Replacing residues in a minibinder against a Rufibacter STAS/SEC14 domain-containing protein

The target sequence is: MKLEYDPAKDVLMVEWPDFEEYAIPELHYTLDSIVEAVRSYDIKNLLIDARSAVIAVGQKEYDEIAGKFANNLLTTRLRKLARLITDSSIREAHVQSFKQNARFSFEVESFPTKEEALPWLERA

The starting binder, 93 residues long, is: GPREAFRRIAEMAENLLRGLPSRASFESDEFRERFRAFFELARSLDRDLSEAEEEGARRIFRLLKAAVRAGEDPEALERIRRSLREATEEVLQ

The two are predicted to dock like this:
Amino acid sequence: MKLEYDPAKDVLMVEWPDFEEYAIPELHYTLDSIVEAVRSYDIKNLLIDARSAVIAVGQKEYDEIAGKFANNLLTTRLRKLARLITDSSIREAHVQSFKQNARFSFEVESFPTKEEALPWLERA
Amino acid sequence: GPREAFRRIAEMAENLLRGLPSRASFESDEFRERFRAFFELARSLDRDLSEAEEEGARRIFRLLKAAVRAGEDPEALERIRRSLREATEEVLQ
């Protein structure tokens, strides 16, 4: 997992981690550290790039782990979360269903590229 | 050593702020790389910080964000540099 912070745009950019069954505790720690960075540093914008992430756990387990991450972000002052669209049509359909059914305290949108996501994140 | 982790974080932040003569500097690849190093250092040392030191580091981070937004306003930048020194001293005393 790689983190990069852009202070001019107040954007934390995250390369999403691999989800593998043998590393679940480490994965929880990794995701919790992202939430803690957003909370502690009062970061307003988050960009998630899951395009290279390997999801080697079941869908229910993925939803539980990713859902906890999204829920923990509700305890922060995050304003916007952009995610980069992946090559997996199944994951993209699942994300759209989750977005329709979830209630976020922050705006969530999907973009095909970082270049398209960044202007949206910068808007007040 | 006592408070060594916080001192390293504060020193790097002061160096970042000292090197900010203009808004163009804030958007340079060099500044972004140095800020990334600061961010990584702060994360790597978080377990070595007391509660007061963690709060100080969070305040310093917010001051750095304010400096980026101040851009080319020299009076605002000087106020932020002063506030960073005060935040550092409050933790180290």

The site on the target combines strand residues L3, E4, Y5, D10 and L12, helix residues Y29, S33, A37, S40 and Y41, and loop residues P7, A8, D42 and I43. The binder faces it with helices 3 and 4. Labels such as Y41 always mean target residues, while binder residues are given by position.

All structures and binding changes here are a computational model's predictions, not observations. Each mutant is made from and compared with the template, the best design so far.

What happens when helix 4 takes R to L at position 58, F to V at 61 and V to A at 68? The originals lie against S40, against Y5 and Y41, and against P7 and A8, respectively. Computed binding goes down, and no reliable pose emerges. All three side chains shrink, so lost packing is a plausible cause.

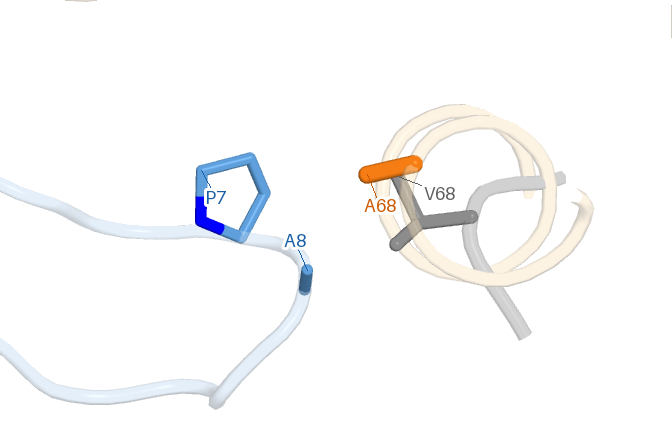
V to A at position 68 near P7 and A8, with the old side chain gray, the new one orange and target residues blue, as in every close-up. The close-ups each come from a single predicted structure, whose polar contacts are dashed; the discussion ignores those that don't recur across predictions.

What about R to G at position 43, where helix 3 meets L3, with L to S at 49 and E to R at 72, loop positions lacking steady target contact? The set is predicted to be harmless but no help, and the template stays. None of the new residues holds the target, while R at 47 picks up Y29. The arginine at 43 seems dispensable.

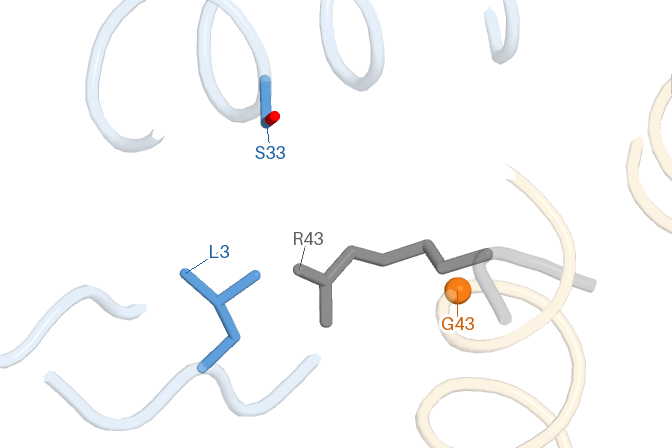
R to G at position 43, with L3 and S33.

How does the binder take R to E at position 32, which grazes D6 from helix 3, and F to Q at 61, which rests on Y5 and Y41? The predicted effect is strongly negative, and the model cannot place the mutant with confidence. Polar glutamine may be a poor substitute for a ring between tyrosines, and glutamate may repel D6.

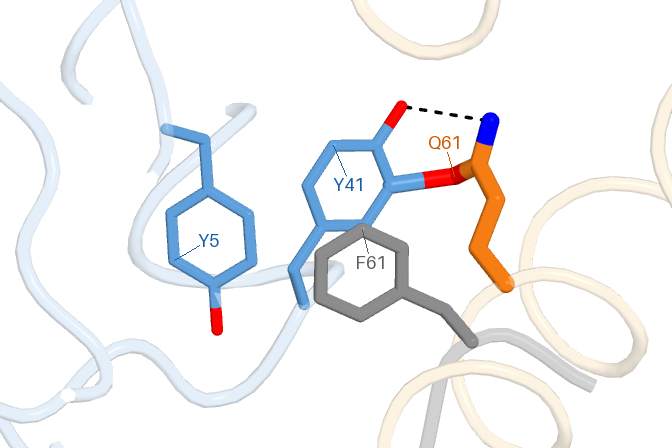
F to Q at position 61, with Y5 and Y41.

Consider F to A at position 31 and R to Y at 32, where the originals only brush P7 and D6: what follows? This mutant is less likely to bind, by the model, and its pose is uncertain. Such faint contacts do not explain the loss, though the phenylalanine might support the binder's own fold.

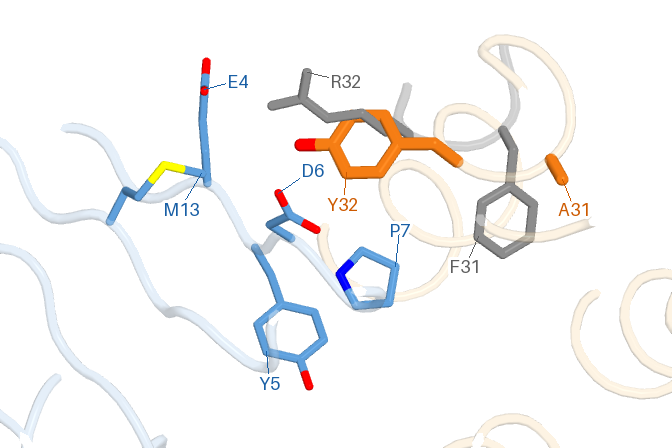
F to A at position 31 and R to Y at 32, with D6 and P7.

What comes of F to R at position 35, A to F at 42 and R to S at 58? The phenylalanine covers Y5 and P7, the alanine just reaches Y41, and the arginine leans on S40. Computed binding drops sharply, leaving no dependable pose. A charge on the largely nonpolar Y5 and P7 surface may be costly, or the new ring may crowd Y41.

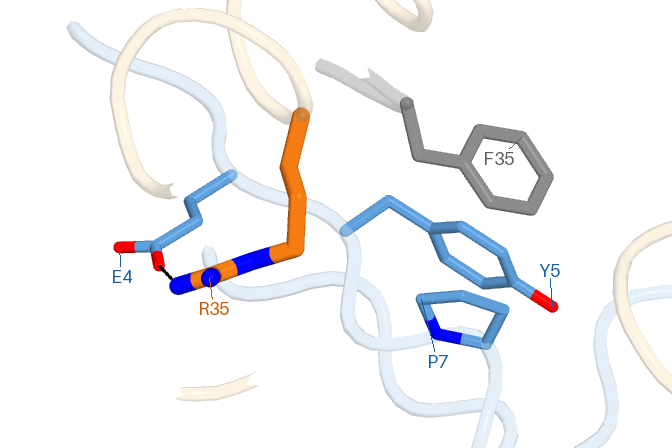
F to R at position 35, with Y5 and P7.

How do R to H at position 36 and F to H at 39 fare? The arginine forms a salt bridge with E4 near the like-charged K2, and the phenylalanine nestles among L3, Y5, L12 and Y41. The pair is predicted to be very harmful, and the pose is unresolved. Histidine probably is too polar for the hydrophobic patch under 39.

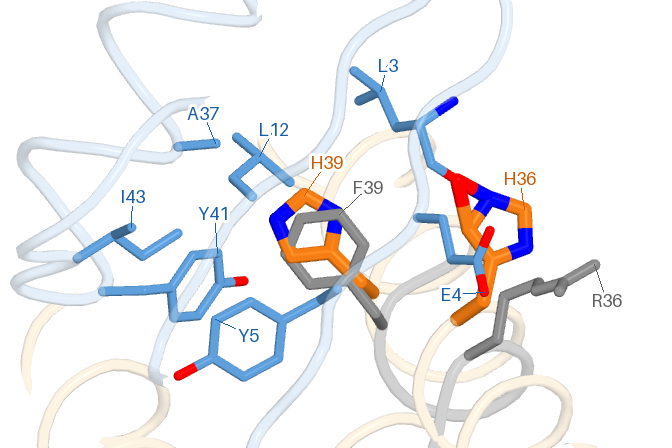
R to H at position 36 and F to H at 39, with L3, E4, Y5, L12 and Y41.

What follows R to Q at position 58, beside S40, and K to L at 65, whose lysine pairs with D10 and hydrogen-bonds to the backbone of Y41 and D42? By the model, the mutant is far less likely to bind, with no settled placement. Leucine can make none of the lysine's polar bonds, which is the likely cost.

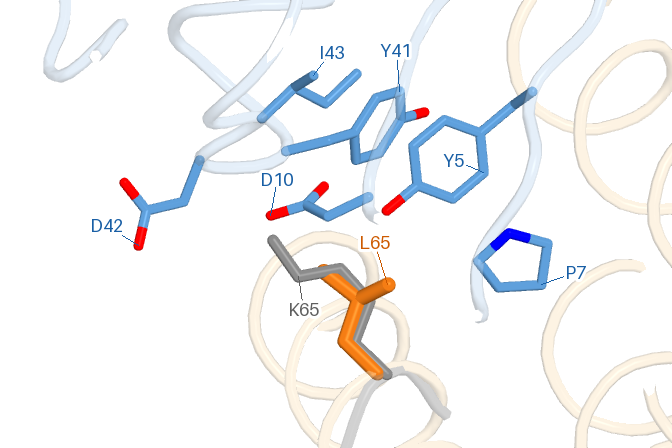
K to L at position 65, laid onto the earlier design's pose, with D10, Y41 and D42.

What is the effect of R to T at position 32, at the fringe of D6, and E to Y at 72, which has no lasting target contact? Computed binding hardly moves, so the template is kept. Threonine skims P7 and tyrosine finds no partner, suggesting that both positions are peripheral.

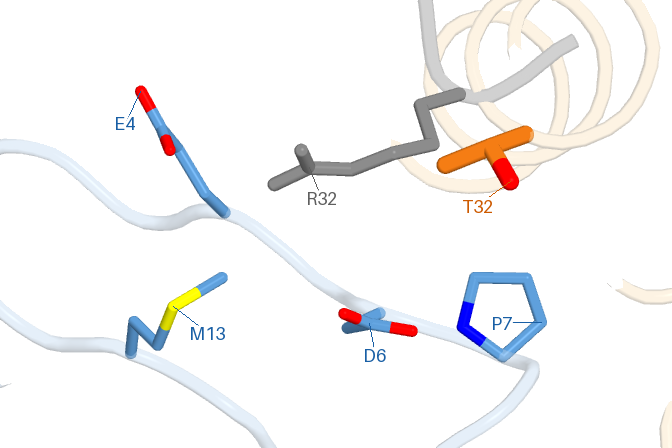
R to T at position 32, with D6 and P7.

What if helix 3 takes E to F at position 40, which scarcely reaches L3, while position 58, against S40, goes from R to L? The predicted effect is heavily negative, and no trustworthy pose is found. The modest original contacts offer no clear explanation.

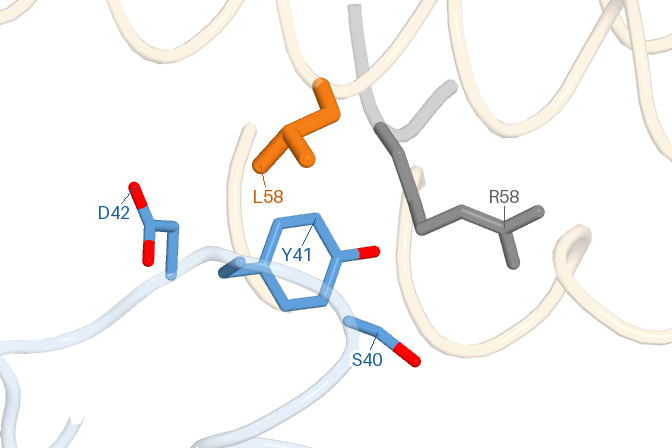
R to L at position 58, with S40, Y41 and D42.

Where do F to L at position 35, F to M at 61 and K to L at 65 lead? The rings lie on Y5 and P7 and on Y5 and Y41, and the lysine bridges to D10. Computed binding falls steeply, without a convincing pose. Hydrophobic character alone may not stand in for flat rings and a charge, though the replacements cannot be judged separately.

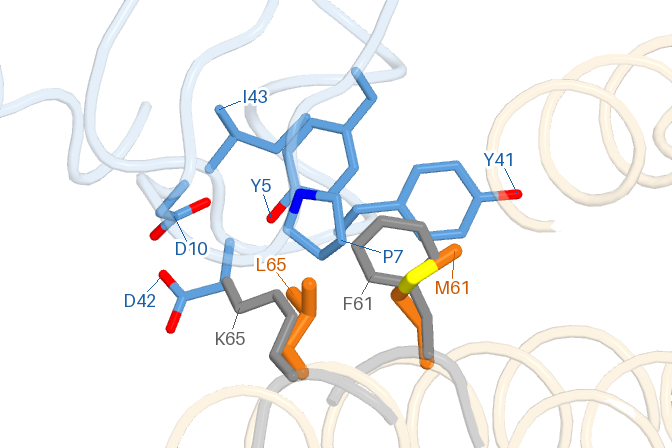
F to M at position 61 and K to L at 65, laid onto the earlier design's pose, with Y5, D10 and Y41.

What about F to A at position 26, in helix 2 with no steady target contact, and K to R at 65, which holds D10 and the Y41 and D42 backbone? The pair is predicted to be helpful and enters the template. Arginine keeps the salt bridge and the Y41 bond, gives up the D42 bond, presses on D10 and hydrogen-bonds to Y5. Alanine stays clear of the target, and R at 47 meets Y29. Retaining the positive charge probably matters, but either replacement could supply the gain.

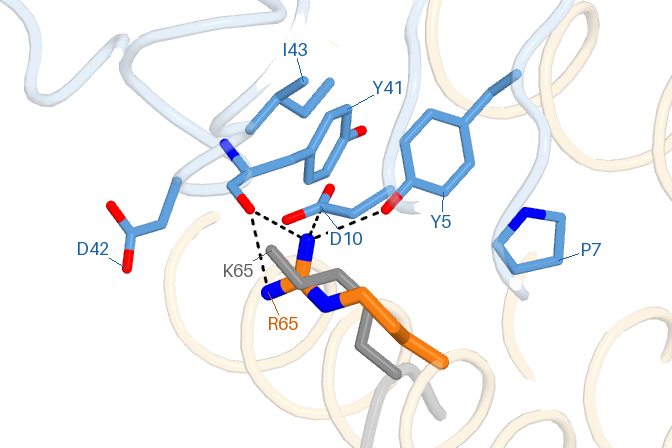
K to R at position 65, with Y5, D10, Y41 and D42.

How does this template respond to A to M at position 42, R to Y at 43 and R to L at 58? The alanine brushes Y41, the arginine at 43 touches L3 and hydrogen-bonds to S33, and the one at 58 lies on S40 and Y41. Computed binding goes down. Methionine settles on Y41, tyrosine keeps the old contacts and adds packing on S33, and leucine keeps both partners. R at 65 no longer presses on D10, but the contacts hardly account for the decline.

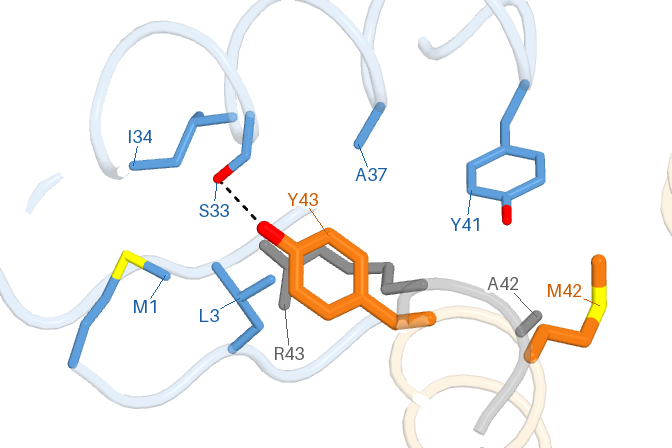
A to M at position 42 and R to Y at 43, with L3, S33 and Y41.

What results from A to L at position 42, just within reach of Y41, and R to K at 65, bonded to Y5, D10 and Y41? The mutant is more likely to bind, by the model, and becomes the template. Leucine rests on Y41, while lysine lies against Y5, keeps the D10 and Y41 bonds and regains the D42 backbone. F at 39 loses L3, and R at 47 loses Y29. Leucine may fit beside Y41 better than the methionine or phenylalanine tried there, although none is tested alone.

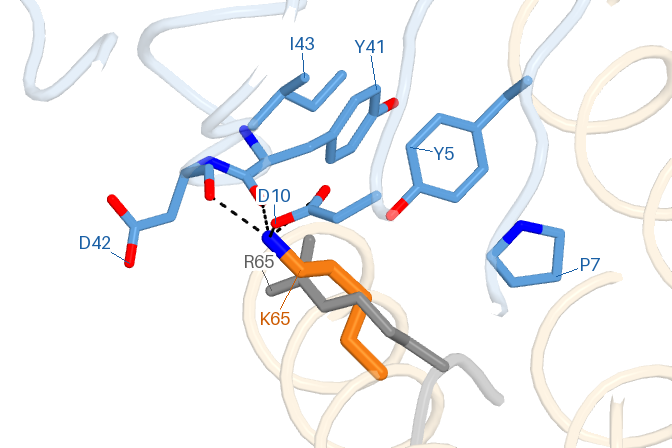
R to K at position 65, with Y5, D10, Y41 and D42.

What happens with R to F at positions 43 and 58 and K to F at 65? The arginines touch L3 and the S40 and Y41 pair, respectively, and the lysine engages Y5, D10 and the Y41 and D42 backbone. The set is predicted to be severely harmful, and the pose becomes doubtful. A ring at 65, like leucine, presumably leaves D10 and the backbone oxygens without a partner.

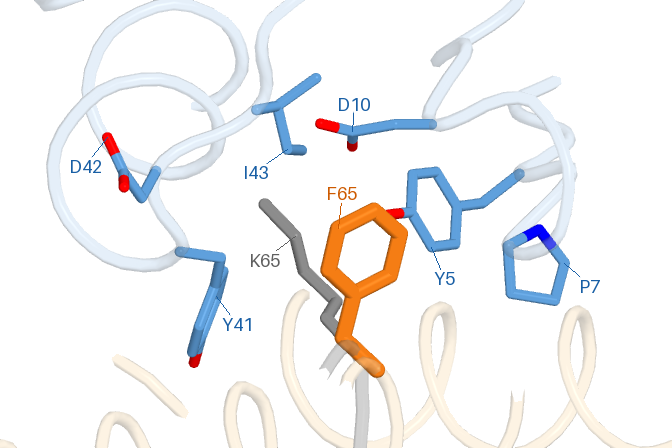
K to F at position 65, with Y5, D10, Y41 and D42.

How about R to S at position 47, now without steady target contact, F to Y at 61, on Y5 and Y41, and V to A at 68, on P7? The predicted effect is strongly negative, with no secure placement. The added hydroxyl may not fit against the tyrosines, and alanine may fall short of P7.

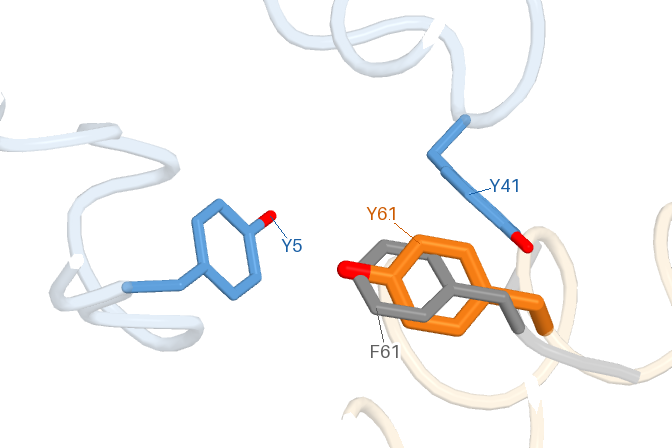
F to Y at position 61, with Y5 and Y41.

What comes of R to K at position 36, now only grazing E4, R to G at 58, on S40 and Y41, and V to I at 68, on P7? Computed binding goes up, and all three are carried forward. Lysine has no steady contact, glycine only skims its neighbours, and isoleucine stays on P7. F at 39 gains L3 and E4, R at 47 returns to Y29, and R at 32 is no longer close to the like-charged K9. Helix 3 may be seating better, but no single replacement can be credited.

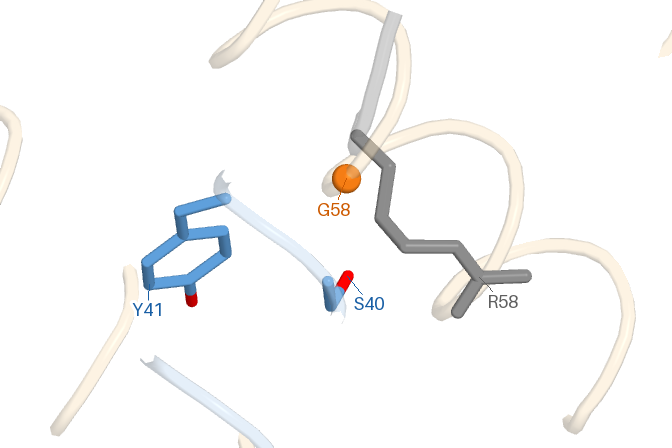
R to G at position 58, with S40 and Y41.

That mutant is the best overall, with a confidently modelled interface and predicted binding far above the start. It carries F to A at 26, R to K at 36, A to L at 42, R to G at 58 and V to I at 68.

Its sequence is: GPREAFRRIAEMAENLLRGLPSRASAESDEFRERFKAFFELLRSLDRDLSEAEEEGAGRIFRLLKAAIRAGEDPEALERIRRSLREATEEVLQ

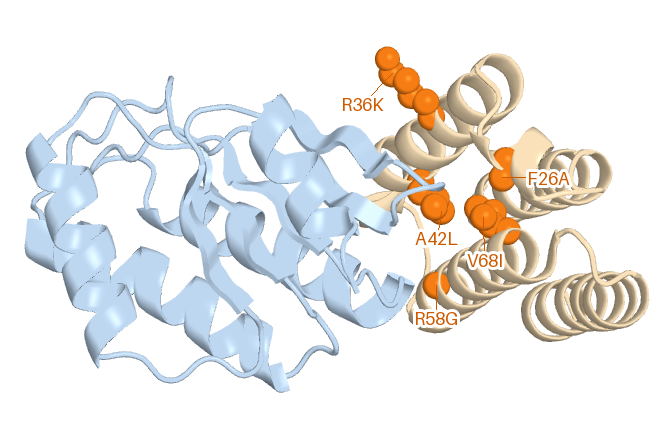
The final complex, with the target pale blue, the binder pale orange and side chains that differ from the start as orange spheres.

For this target, the predictions favor phenylalanine at 35 over Y5 and P7, at 39 among L3, Y5, L12 and Y41, and at 61 against Y5 and Y41. They also favor lysine or arginine at 65, facing D10 and the Y41 backbone. Around this core, the best design has leucine at 42 on Y41, isoleucine at 68 on P7, arginine at 47 hydrogen-bonded to Y29, and arginine at 62 bonded to the S40 backbone and lying on Y41 and D42. Positions 43 and 58 can do without a side chain.

The predictions argue against replacing those three phenylalanines, putting a nonpolar residue at 65 or shrinking 68 to alanine. Every mutant with such a replacement loses computed binding, though each also carries other changes.